Sequence changes in a minibinder against a TGS domain-containing protein

The target was a TGS domain-containing protein from the unclassified Parcubacteria group.

Target sequence: MGLVPDSALDVLIKKSYELLGLITFFTTGADETRAWTLKKGMTAPQAGGAIHSDFEKKFIKAEVINWQTLSEAGPPRLGEAGGFSQAKEKGLLRIEGKEYIIQDGDVIVIKHGV

Starting minibinder: DDNDKTKSVTLVDKNGKPLYEMIADKDGVFLRKYKDDGTYDEYDINKDDKGEADKALAEFEKYAQKGEIDLVLNQ

Here is the predicted structure of the unmutated complex.
């Protein structure tokens, strides 16, 4: 599974995810953009828990953008793996709370307490 | 409800021999890589070494290119 899915090469994996009711979401930061697998219907805090157990308990909010919209926002800046800061400057990020259901292709940043 | 149930999909060769299995259960999502003796290594897709999961997925793609694989849903 790549950082940006190639639908032609991933047909069997995609079919397996469909049969199992799974979705993929992404995190991005200074070091990398990383893919995570989640059961469909899980909330933003639960997605935080897949990243690190503390993020579910300490969840405050999620910044969310679809991966395709992110790719159209511009190239990544020096010191980040994706174009998240450009999307933020262009006002393309959604701010979502604890009841948000993560969608396939979401790129998220979990804002959490200490 | 349906999210509580364990589901899996087994990738098999032309003879029905298991090669890989992807499992969704209450504790997470796991990948099994079967060995010739029927035992397997199991990886948590989100938590274990991404290098081993990526290698398993690359082997998955190699079998797909050979055209002699099938998916078996287990509920």
């Amino acid at each position: 599974m790549g950082l940006v899915p190639d639908s032609a090469l991933d047909v069997l994996i995609k079919k397996s995810y469909e049969l199992l009711g799974l979705i993929t979401f992404f995190t991005t930061g200074a070091d990398e953009t990383r893919a995570w697998t989640l059961k469909k219907g899980m909330t933003a805090p639960q997605a935080g828990g897949a990243i690190h157990s503390d993020f579910e308990k300490k969840f405050i909010k999620a910044e969310v953008i679809n991966w395709q919209t992110l790719s159209e926002a511009g190239p990544p800046r020096l010191g980040e793996a994706g174009g998240f800061s450009q999307a933020k400057e262009k006002g393309l990020l959604r701010i979502e709370g604890k009841e948000y259901i993560i969608q396939d292709g979401d790129v998220i940043v979990i804002k959490h307490g200490v | 409800d349906d999210n509580d149930k364990t589901k899996s999909v087994t990738l098999v060769d032309k003879n029905g021999k298991p090669l890989y299995e992807m499992i969704a259960d209450k504790d997470g999502v796991f990948l099994r890589k079967y060995k010739d003796d029927g035992t397997y290594d199991e990886y948590d897709i989100n938590k274990d070494d991404k290098g081993e999961a990526d290698k398993a997925l690359a082997e998955f793609e190699k079998y797909a290119q050979k055209g002699e694989i099938d998916l078996v849903l287990n509920q």

All structures, and the effect of every sequence change, were inferred from a model's predictions rather than measured.

The first round substituted M to F at position 22, in the binder's second strand, where methionine lay against target Y17 and L20. Predicted binding improved greatly, and this became the parent sequence, the basis for further changes. F22 contacted target I13, S16 and Y17, while binder V9 gained target S16. The ring probably covered this largely hydrophobic helix face better than flexible methionine had.

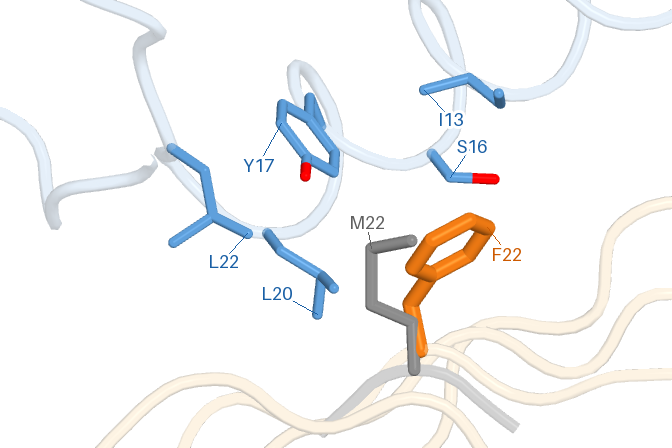
M to F at binder position 22 beside target I13, S16, Y17 and L20, with the old side chain gray, the new one orange and target residues blue. In every panel, a dashed line is a polar contact in that particular model; the text follows the consensus of the predictions, so the two can differ.

Round two tried N to D at loop position 46. The asparagine rested on target W36 and T37 and hydrogen-bonded to the T37 backbone, while its own backbone bonded to target R34. The variant was a far poorer predicted binder and was dropped. The model could not place it reliably. Aspartate has a similar shape, but it adds a charge and lacks the amide's hydrogen bond donor, and either difference could have mattered.

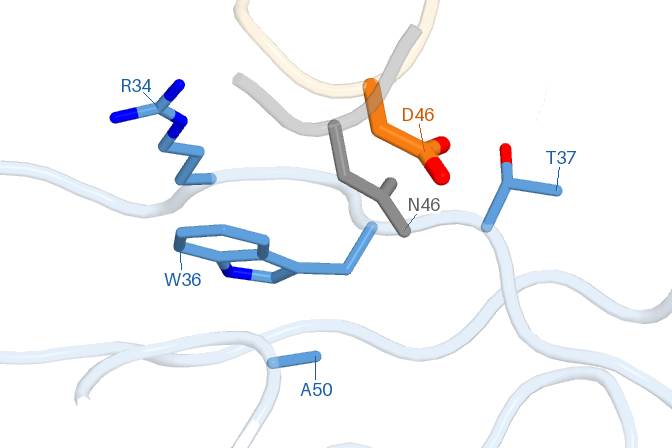
N to D at position 46, with target R34, W36, T37 and A50.

Round three combined K to D at position 7, a first-strand site that grazed target L20, with L to V at position 71, a fifth-strand site touching target K15 and L19. The predicted effect was strongly negative, so neither was kept. D7 formed a salt bridge with target K39, but V71 lost K15 and binder D25 lost its backbone hydrogen bond to K39. The new charge pair apparently did not make up for the losses.

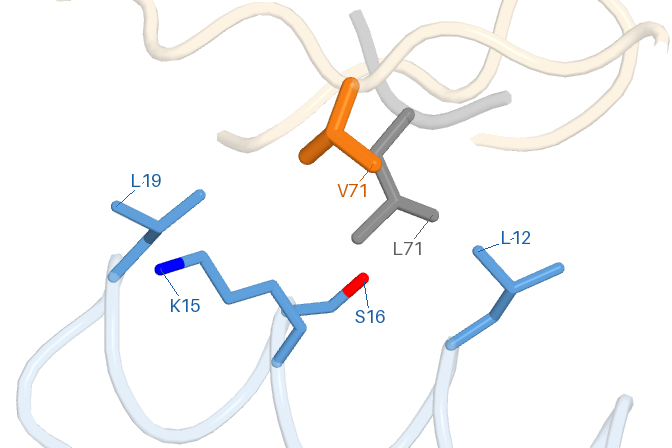
L to V at position 71, with target L12, K15, S16 and L19.

Round four substituted N to S at position 46, the loop residue bonded to target R34 and T37. By the model, this design was much less likely to bind, and the parent sequence stayed. No dependable bound structure emerged. Serine is polar but may be too short to reproduce the asparagine's contacts.

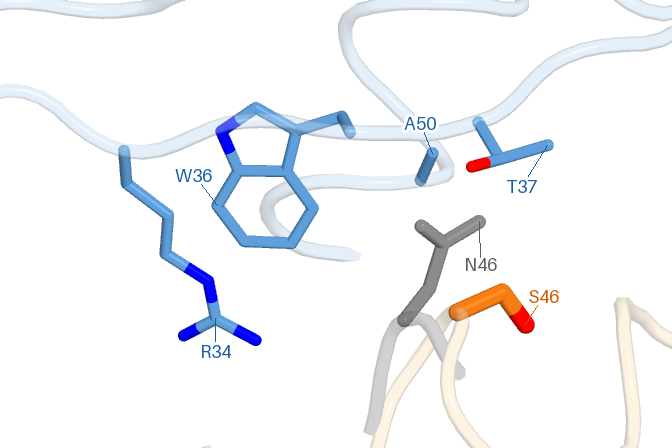
N to S at position 46, overlaid on the parent's pose, with target R34, W36, T37 and A50.

In round five, D to Y at position 25 accompanied L to F at position 73. D25, in the second strand, bonded through its backbone to target K39, and L73, in the fifth, brushed target L19 and L20. Predicted binding was sharply reduced, and both were discarded. The binder's placement became uncertain. Either ring might have crowded the interface, but their effects could not be separated.

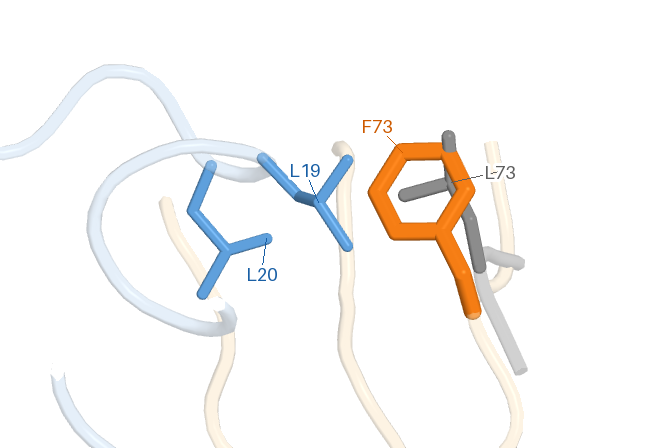
L to F at position 73, with target L19 and L20.

Round six paired Y to L at position 20, in the second strand, with A to E at position 58, in the binder's helix. Neither original residue had lasting contact with the target. The result was a better predicted binder and became the parent sequence. The new residues made no lasting contact either, but binder L57 gained target I13, binder E61 bonded to the backbone of target A8, and binder F60 left target L9 and L12. The benefit was presumably indirect, perhaps from a shift of the helix.

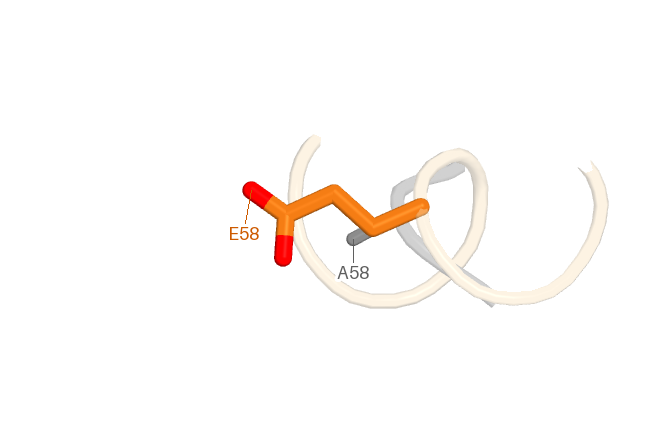
A to E at position 58, with no target residue near enough to be drawn.

Round seven joined N to D at position 46, beside target W36 and T37, with L to G at position 71, where leucine now lay on target L12 and K15. Predicted binding fell steeply, and the pair was rejected. The model found no convincing arrangement. Aspartate alone had already been damaging, so the cost of removing the leucine side chain remained unknown.

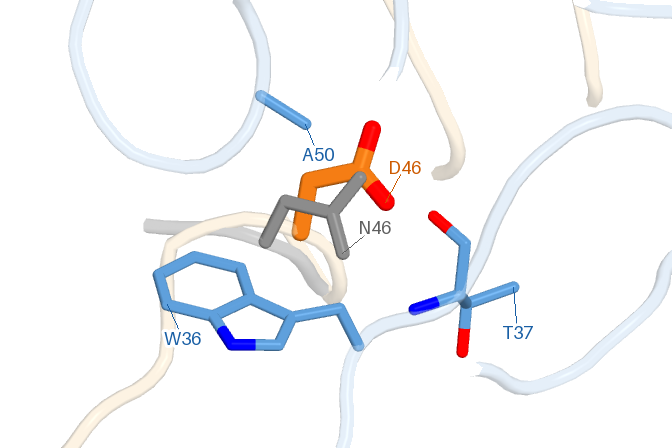
N to D at position 46, with target W36, T37 and A50.

Round eight altered the first strand, with S to Y at position 8 and V to F at position 9. S8 only skimmed target L20, whereas V9 nestled against target S16, L19 and L20. The model judged binding far less likely, leaving the parent sequence in place. The complex was poorly defined. Phenylalanine may have overfilled the valine's space, though the tyrosine could also have contributed.

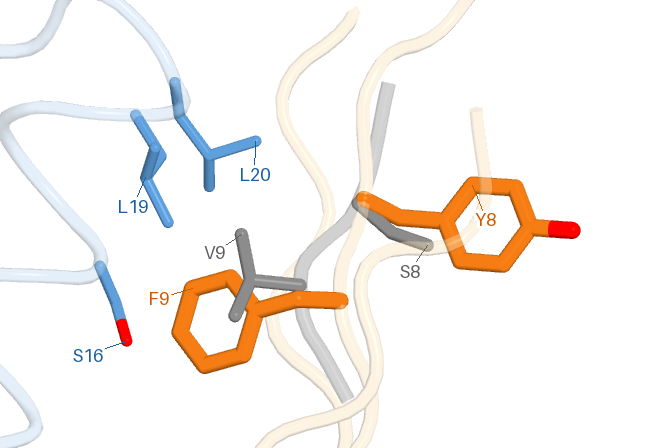
S to Y at position 8 and V to F at position 9, with target S16, L19 and L20.

Round nine made K to N at position 7, at the edge of target L20, and L to A at helix position 57, which contacted target I13. The predicted effect was negative, and neither was retained. N7 remained peripheral, while A57 lost I13 and only grazed target L9. Reduced hydrophobic contact from the helix was the likelier cause.

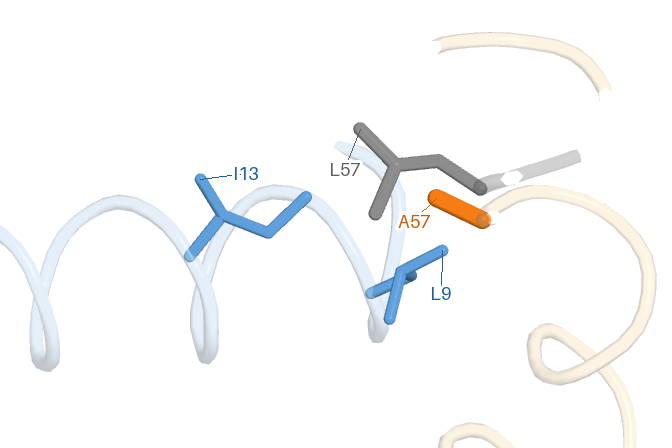
L to A at position 57, with target L9 and I13.

Round ten tested N to K at position 46, where asparagine linked the loop to target R34, W36 and T37. Predicted binding was greatly reduced, so asparagine stayed. No trustworthy pose was obtained. Long, positively charged lysine was probably a poor match for a compact polar site near the target's arginine.

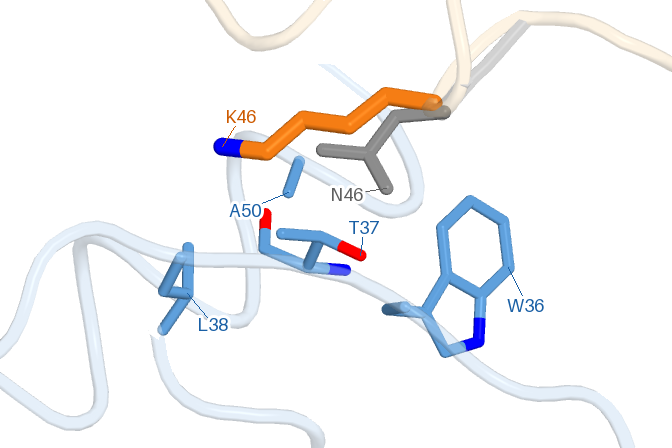
N to K at position 46, overlaid on the parent's pose, with target W36, T37, L38 and A50.

Round eleven substituted L to H at position 71, over target L12 and K15. This gave a poorer predicted binder, which was set aside. H71 made only marginal contact with L12, and binder E61 lost its bond to target A8. A polar ring seemed less suited than leucine to L12 and the hydrocarbon stem of K15.

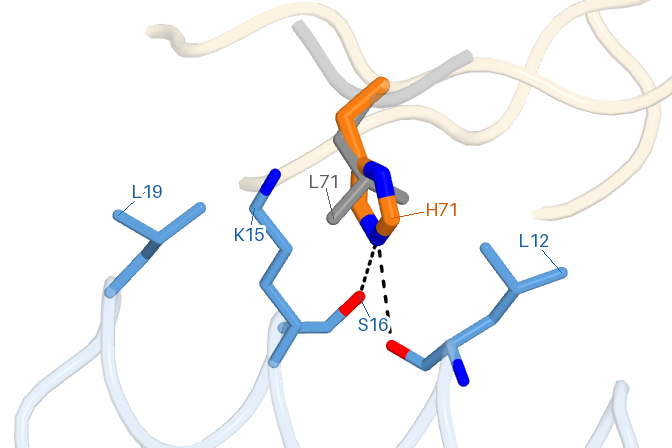
L to H at position 71, with target L12, K15, S16 and L19.

Round twelve coupled N to S at position 46, against target W36 and T37, with Q to V at helix position 65, which brushed target A8. The predicted effect was large and negative, and the parent sequence stood. S46 merely skimmed target T37 and A50, V65 had no lasting contact, and a salt bridge between binder D49 and target R34 disappeared. This suggested that asparagine also positioned the surrounding loop.

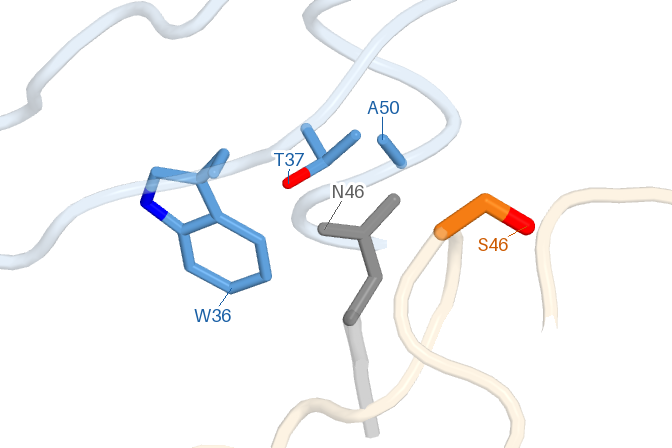
N to S at position 46, with target W36, T37 and A50.

Round thirteen changed two loop residues, K to M at position 47 and I to T at position 69. K47 lightly touched target R34, and I69 rested on target L12. The variant was much less likely to bind, by the model, and was abandoned. Its position on the target was unresolved. Threonine may have weakened the hydrophobic cover of L12, but neither substitution was tested alone.

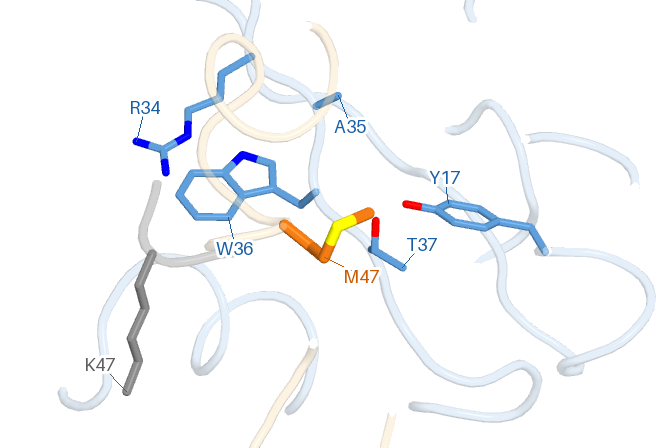
K to M at position 47, overlaid on the parent's pose, with target Y17, R34, A35, W36 and T37.

Round fourteen brought K to Q at position 7, bordering target L20, and V to A at position 9, against target S16, L19 and L20. Predicted binding dropped substantially, so both were discarded. Q7 stayed peripheral, A9 lost L19, and binder D25 lost its bond to target K39. Alanine probably underfilled the site. Together with round eight, this pointed to a size preference at position 9, although both tests included a second substitution.

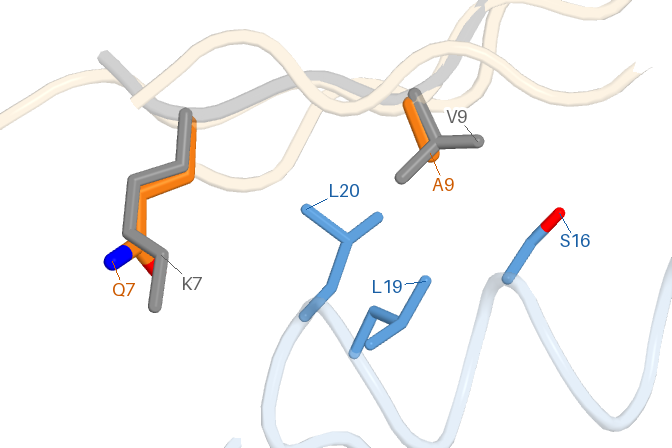
K to Q at position 7 and V to A at position 9, with target S16, L19 and L20.

Round fifteen combined S to T at position 8, near target L20, with N to G at position 46, bonded to target R34 and T37. Predicted binding was reduced, and the parent sequence was kept. T8 still only brushed L20. G46 lacked the asparagine's hydrogen bonds, and binder D49 lost its salt bridge, which likely accounted for the decline. The contacts did not explain why it was milder than with other replacements of N46.

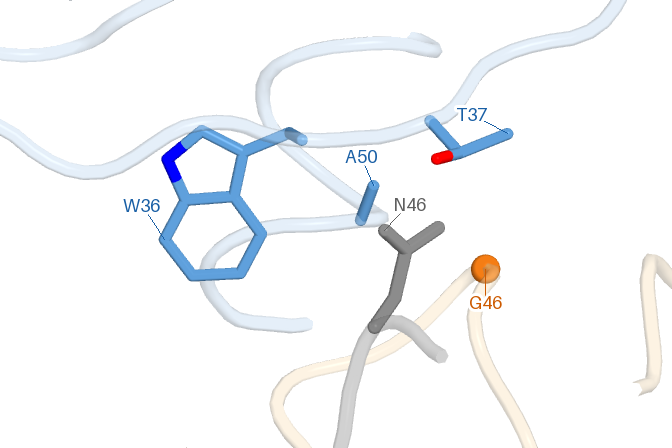
N to G at position 46, with target W36, T37 and A50.

Round sixteen made F to I at position 22, which covered target I13, S16 and Y17, and A to V at helix position 64, which touched target A8 and L9. The predicted effect was positive, and both entered the parent sequence. I22 kept I13 and Y17 and traded S16 for L20, while V64 had no lasting contact. Binder L11 gained target L12, and binder L57 and F60 settled on target L9. Hydrophobic packing seemed to have rearranged favorably, though neither substitution could be credited alone.

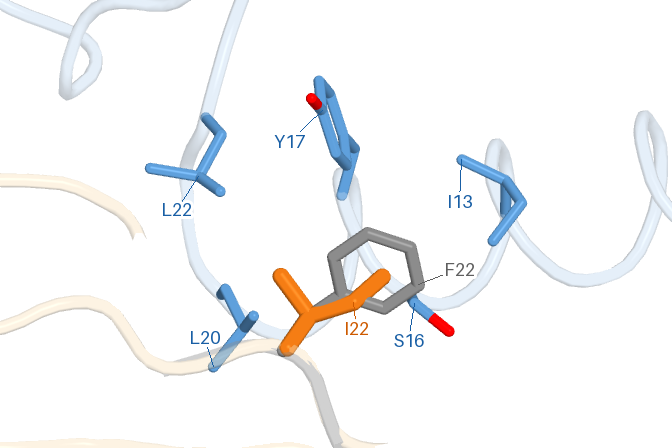
F to I at position 22, with target I13, S16, Y17, L20 and L22.

Round seventeen substituted K to A at loop position 26, which grazed target K39. Predicted binding was essentially unchanged, and the substitution was not adopted. A26 touched K39 just as lightly, suggesting that the lysine side chain contributed little.

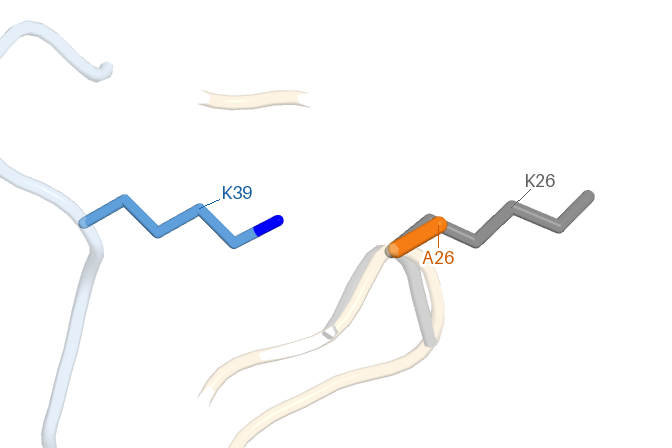
K to A at position 26, with target K39.

The best design came from round sixteen. It carried L20, I22, E58 and V64, had a confidently modelled interface, and was a far better predicted binder than the starting sequence.

Final minibinder: DDNDKTKSVTLVDKNGKPLLEIIADKDGVFLRKYKDDGTYDEYDINKDDKGEADKALEEFEKYVQKGEIDLVLNQ

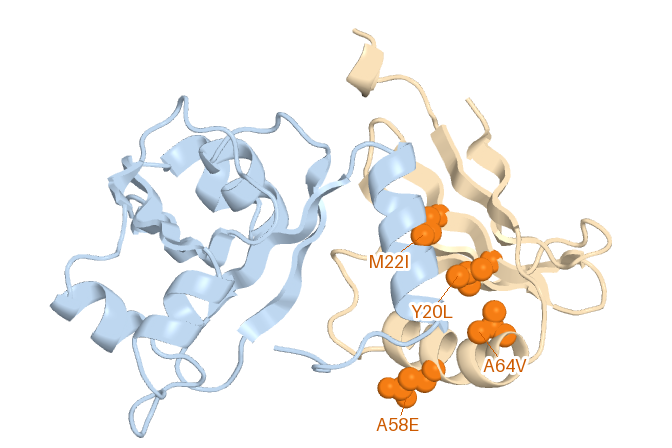
The final complex, with the target pale blue, the binder pale orange and side chains that differ from the start as orange spheres.

Overall, the predictions favored hydrophobic side chains of suitable size along the target helix from L9 to L20. Binder position 22 did best with phenylalanine or isoleucine, both of which reached target I13 and Y17. Binder V9 fitted against target S16, L19 and L20, binder L11, I69 and L71 covered target L12, and binder L57 and F60 covered target L9. Variants that made positions 9, 57, 69 or 71 smaller or more polar fared worse, as did one with a ring at position 9, though most carried a second substitution.

Along the target's strand, the predictions favored keeping asparagine at binder position 46, where every replacement tried came with a loss. Around it, binder D49 paired with target R34, binder V29 lay on target L22 and T37, and the backbones of binder N3 and D25 bonded to target K39. The model's preference was for preserving this polar network and the hydrophobic packing together, and against giving up existing contacts for a new salt bridge.